Designing a minibinder against a bacterial 2'-5' RNA ligase family protein

The target is a bacterial protein of the 2'-5' RNA ligase family, and the binder is a 63-residue miniprotein. Every structure and outcome described here is computed rather than measured.

Target sequence: MTDPLIVTLEADALSQARFDAARERWFPAARNFVPAHVTLFHQLPGDRVGAVAERLAHVTAATPAPPFRVVSVMPLGRGAAYRLEMPALGPLRSRISDGFEIVPQDRGAQRPHVTVQNKVSPEEAKATMRTLQAGFVPWDGHGTALRLWWYRGGPWEAAGRHAFAERETPTAAAATR

Starting design: MQELLEFDPSLSLEDLRDLFQEFMARYYDDGVGLEAYSGEEAEEIRETHRARSAAVEELEAQQ

Predicted complex (target, then binder):
Amino acid sequence: MTDPLIVTLEADALSQARFDAARERWFPAARNFVPAHVTLFHQLPGDRVGAVAERLAHVTAATPAPPFRVVSVMPLGRGAAYRLEMPALGPLRSRISDGFEIVPQDRGAQRPHVTVQNKVSPEEAKATMRTLQAGFVPWDGHGTALRLWWYRGGPWEAAGRHAFAERETPTAAAATR
Amino acid sequence: MQELLEFDPSLSLEDLRDLFQEFMARYYDDGVGLEAYSGEEAEEIRETHRARSAAVEELEAQQ
């Protein structure tokens, strides 16, 4: 069996830096293998990697950078994550997945999140949640790219990056650029 | 409780998918996978994954 493919969302520079700093602070250092991410698909068919990469390129080229809002923190039992609201996520996922066999965990509406701690004791996770909640202020960001990875059983192996189209405000006074 | 290995017939497909997402977030979405767990714990998590996958497929077949 060919290893599966993972698709993640890369965030705008400010949001990504905040997420990565949170992982650096709270994720166990020995296990912090990957940058902070929003997972869109856990298991796309690796034997179709060329088709998947082409689909990501096509979809992202036609898609303005999708906005999101970081709205809360959420417990994971043995960790913590930020919870996002991203109205464009459902339509985006549908355009990516059309024509591929999708496994059950990747079907249906997904609630986007960014894990910043996991695989610690429940007591440590509760302490982290109190700290994160006490300082939490919602903020707005946007996706900049989709990233493709191989799941090899340990650290994910990078397989591509596909940037979204530039953000535009089509009906308001446009940015000078 | 046996909810990890058994399907509650009163759950909607939406509810089951939400529970599956929560399970994936808890165990799989962090870039580490099951490396942090003992072999017995990891196997229980894998069995739960298979059971929830099967439950979703069964309920989808009824839709």

The starting design lays two helices and their connecting loop against the target. Its first helix runs along the target's P104 to H113 stretch. Its loop sits among the target's histidines and basic residues, with binder D29 hydrogen bonding to H37, H42 and H113. Its second helix rests on the target's P104, Q105 and R107.

1. The F20->L and D30->F change is predicted to hurt binding badly, and the binder no longer has a reliable placement. Binder F20 rests on the target's P104 and Q105, while binder D30 hydrogen bonds to target R23 and N118 and forms a salt bridge with K119. Phenylalanine cannot supply that charge, and leucine offers less surface than a ring, so either edit could be responsible.

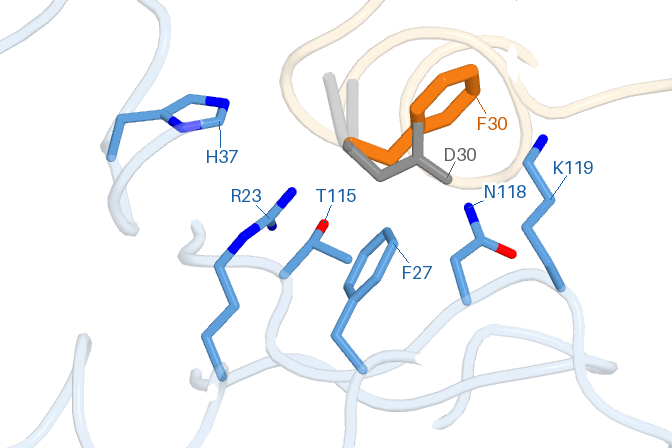
D30->F is shown with target R23, F27, N118 and K119, with the old side chain gray, the new one orange and target residues blue, as in all close-ups. These views use one predicted model apiece and draw its polar contacts as dashes; the description keeps to bonds found in a majority of the models.

2. The R17->Q and G33->V form of the binder is predicted to grip the target far less tightly, with no dependable binding mode. Binder R17 lies on the target's R107 and G108, and the backbone of binder G33 hydrogen bonds to target K119. Glycine allows loop shapes that branched valine resists, which may matter here, but the edits are not separated.

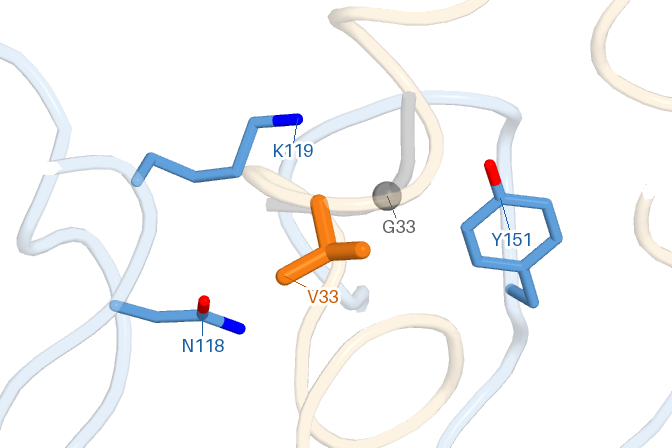
G33->V is shown with target N118, K119 and Y151.

3. With F20->N and D30->W, predicted binding goes down sharply, and the complex is again uncertain. Asparagine puts a small polar group where the binder's ring covers target P104, and tryptophan puts a large neutral ring where its aspartate pairs with target K119. As in variant 1, both positions change together, so neither can be blamed alone.

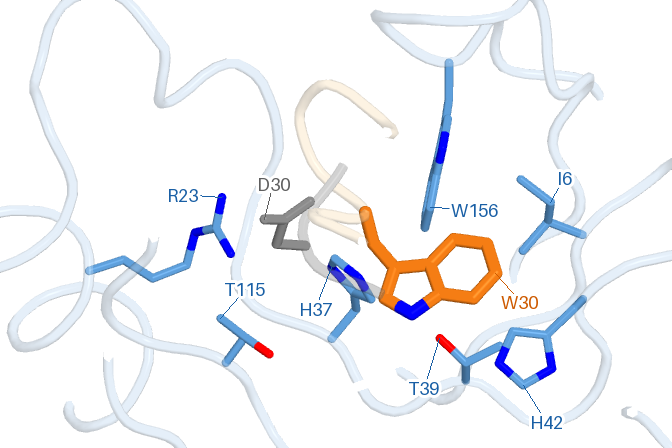
D30->W is shown with target R23, H37, T39, H42 and W156.

4. The Q21->W and A25->K change greatly weakens predicted binding and leaves no trustworthy arrangement. Binder Q21 hydrogen bonds to the target backbone at A109 and R111, and binder A25 sits against target H113. Tryptophan cannot reproduce glutamine's amide, and lysine may be too long for alanine's space.

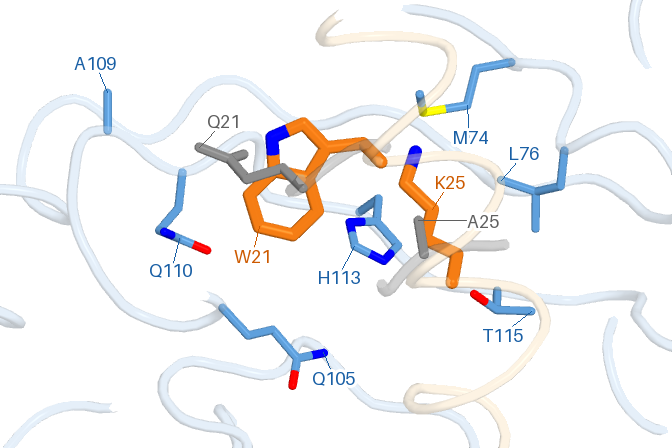
Q21->W and A25->K are shown with target A109, Q110 and H113.

5. The A36->P form is expected to hold the target far less tightly, and its position becomes uncertain. Binder A36 is a loop residue nestled against the target's R31 and K119. Proline restricts the backbone and removes its amide hydrogen, so it probably disturbs the shape that fits the loop to this surface.

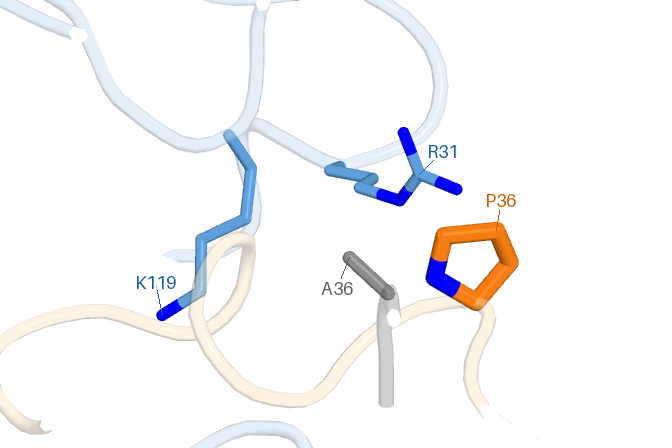
A36->P, laid onto the earlier design's pose, is shown with target R31 and K119.

6. With V32->T, predicted binding goes up, and this variant becomes the running best. In the binder's loop, threonine keeps valine's packing against the target's F27, R31 and F33 and adds a hydrogen bond to K119. Binder G31 also gains a backbone hydrogen bond with target W156. Threonine has nearly valine's shape but carries a hydroxyl, which seems to suit a spot bordered by both aromatic rings and positive charges.

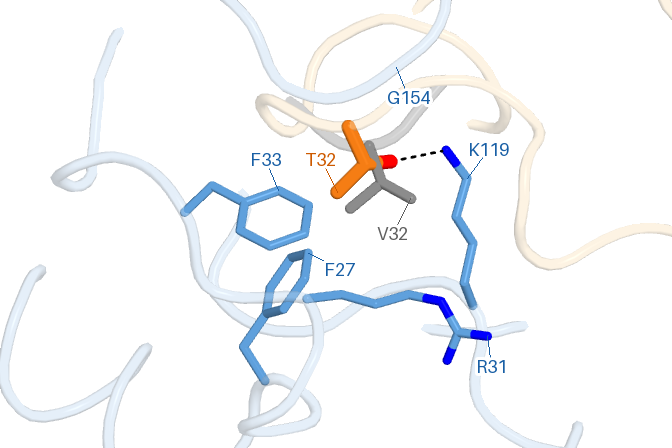
V32->T is shown with target F27, R31, F33 and K119.

7. The A36->P change, now made alongside T32, is predicted to hurt binding severely. The alanine's contacts with target R31 and K119 again give way to an unreliable model. Threonine nearby does not appear to offset the constraint that proline puts on the loop.

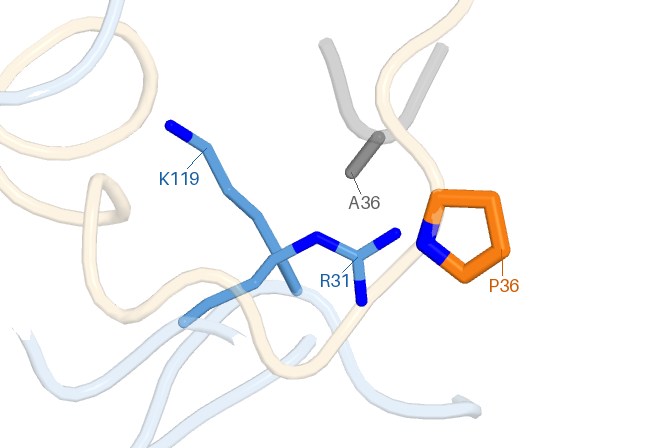
A36->P is shown on the earlier design's pose with target R31 and K119.

8. The R17->K and D29->E form has a much weaker predicted grip and no convincing placement. Binder R17 lies on target R107 and G108, while binder D29 hydrogen bonds to target H37 and H42 and packs against H113. Both edits conserve charge, so shape is the likelier problem. Glutamate's extra carbon may overshoot the histidines, although a contribution from the lysine cannot be excluded.

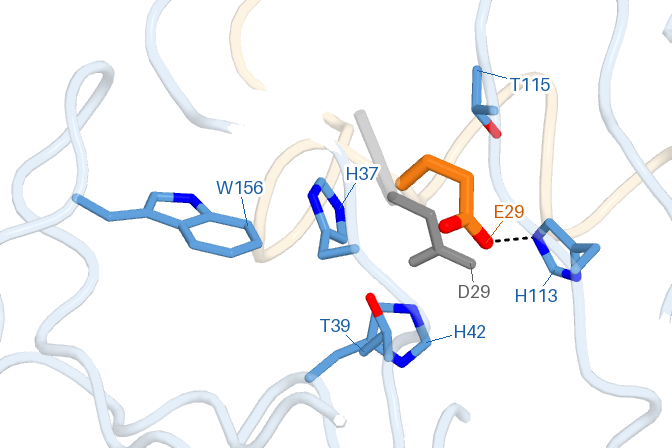
D29->E is shown with target H37, T39, H42 and H113.

9. With L34->F and H49->W, computed binding goes down. In the second helix, the binder's hydrogen bond from H49 to target Q105 is replaced by tryptophan packing on Q43 and Q105. In the loop, binder L34 only grazes target Y151 and G153, whereas F34 hydrogen bonds to both through its backbone. Binder Y28 and E35 gain bonds too, but binder G31 loses its bond to target W156 and binder G33 its bond to K119. The new contacts apparently do not repay the losses.

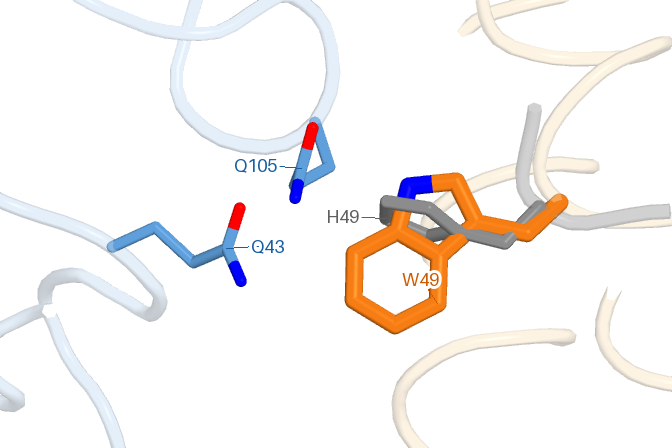
H49->W is shown with target Q43 and Q105.

10. The E57->Y change is predicted to hurt binding greatly, leaving the binder without a settled position. Binder E57, in the second helix, packs on target P104 and forms a salt bridge with R107. Tyrosine removes the charge and adds bulk. Because this edit stands alone, it is good evidence that glutamate suits the site, probably through its pairing with the arginine.

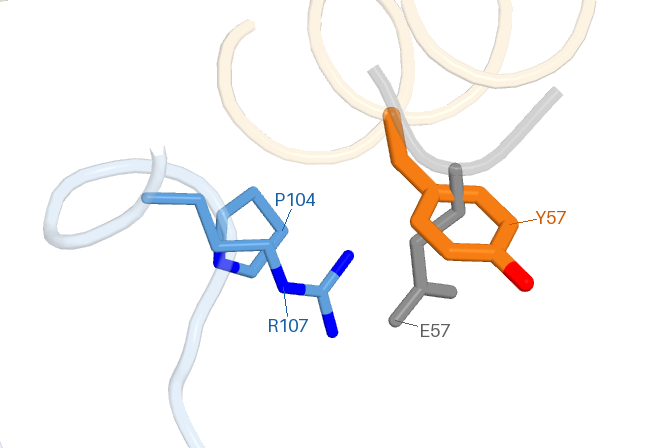
E57->Y is shown with target P104 and R107.

11. The E57->N and E60->D form is modelled as gripping far less tightly. Binder N57 still touches target P104 but trades the salt bridge with R107 for a hydrogen bond, while the shorter D60 keeps its own bridge to R107. Binder A25 gains a backbone bond to target N118, and binder G31 loses its bond to W156. The drop is large for such modest shifts, but it agrees with variant 10 in suggesting that position 57 needs its charge.

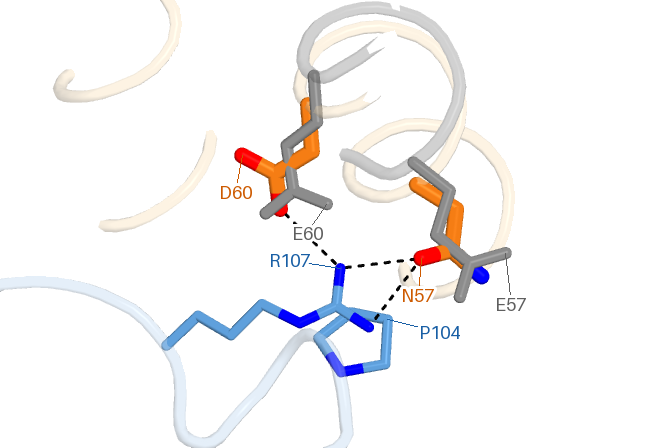
E57->N and E60->D are shown with target P104 and R107.

12. With R17->Y and H49->N, predicted binding rises, and both edits join T32 in the running best. Binder Y17 lies on target R107 and G108 as the arginine does, and binder N49 preserves the hydrogen bond to target Q105. The contacts therefore do not explain the gain. Removing a positive charge beside target R107 may help, but neither edit is tested alone.

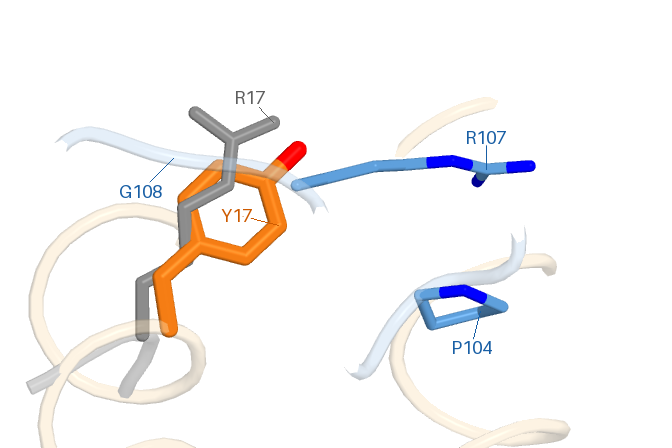
R17->Y is shown with target P104, R107 and G108.

13. The Y28->F and E60->K change badly damages predicted binding, and no credible complex emerges. Binder Y28 packs on target Y151, and the edit removes only its hydroxyl. Binder E60 forms a salt bridge with target R107, and lysine would turn that attraction into repulsion. The charge reversal is the likelier cause, though it is not isolated.

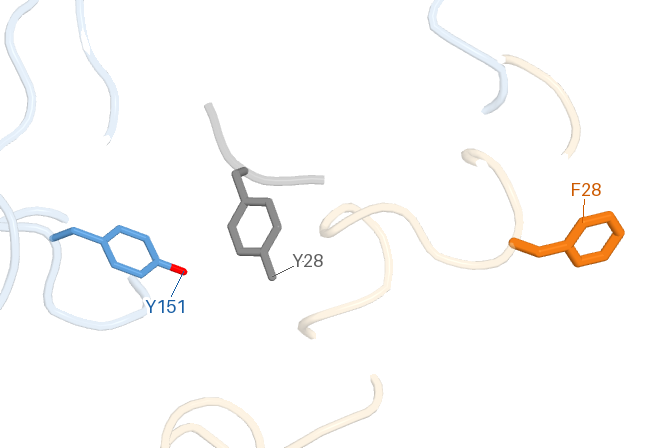
Y28->F, laid onto the earlier design's pose, is shown with target Y151.

14. The R26->I and A36->P form is predicted to grip much more weakly, again without a reliable placement. Binder R26, in the first helix, hydrogen bonds to the backbone of target L76, which isoleucine's side chain cannot do, and to N118 through its own backbone. Proline at binder position 36 causes a similar drop by itself, so this says little about isoleucine.

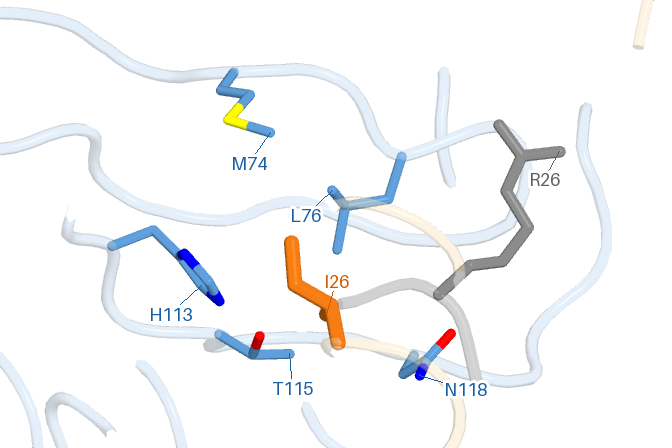
R26->I is shown with target L76, H113 and N118.

15. With Y37->N and R52->M, predicted binding goes up, and both edits enter the running best. Binder Y37 packs on target K119, whereas N37 scarcely reaches it, and binder position 52 makes no lasting target contact either way. The gains lie elsewhere in the binder's loop: T32 packs on target K119, while L34 and E35 form backbone hydrogen bonds with target Y151 and G153 respectively. Binder Y27 and G33 lose their backbone bonds to K119. Removing the ring may let the loop resettle, but the credit belongs to the pair.

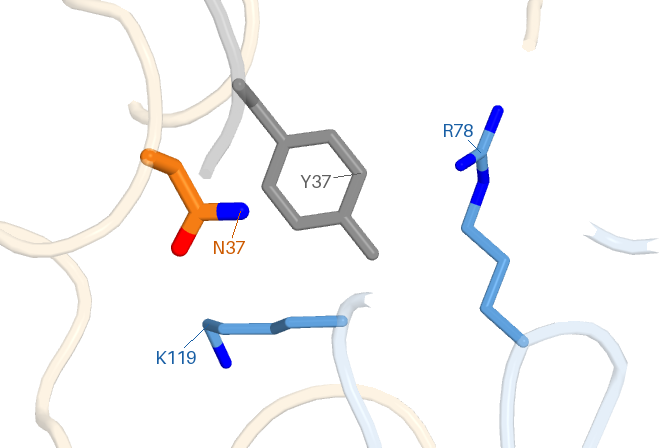
Y37->N is shown with target R78 and K119.

16. The R26->I and A36->P change, made on this running best, hurts predicted binding, though the binder keeps a defined position. Binder I26 retains the backbone bond to target N118. Binder P36 touches target R31 but loses alanine's backbone hydrogen bond to it and the packing on K119. Binder T32 also loses its packing on K119, and binder E35 its packing on target G153 and G154, which again suggests that proline distorts the loop.

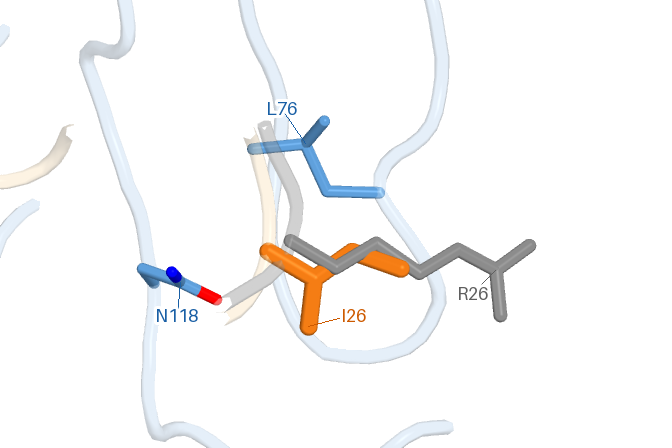
R26->I is shown with target L76 and N118.

The best design overall is variant 15, which carries R17->Y, V32->T, Y37->N, H49->N and R52->M. Its modelled interface is confident, and it is predicted to bind far better than the starting design.

Final design: MQELLEFDPSLSLEDLYDLFQEFMARYYDDGTGLEANSGEEAEEIRETNRAMSAAVEELEAQQ

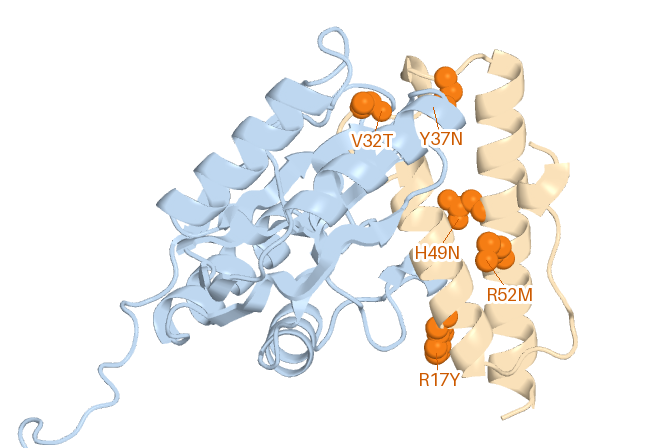
The whole final complex is shown with the target pale blue, the binder pale orange and the side chains that differ from the start as orange spheres.

The predictions favor a binder that meets this target's basic residues with well-placed acids: binder E57 and E60 at target R107, D30 at K119, and the short D29 among the histidines. In the loop, they favor threonine at binder position 32, where it can both pack and hydrogen bond, and alanine over proline at 36, with the backbone lying along target Y151 to W156. Along the helices, the favored design keeps binder F20 on target P104 and Q105, Q21 bonded to the target backbone, a small A25 against target H113, and a compact polar residue at 49 for target Q105. Binder Y17, N49, N37 and M52 are supported only as pairs.

The clearest things to avoid are proline at binder position 36 and loss of the glutamate at 57. Paired edits also caution against aromatic rings at 30, a positive charge at 60, a longer acid at 29, and added bulk at 21, 25, 33, 34 or 49.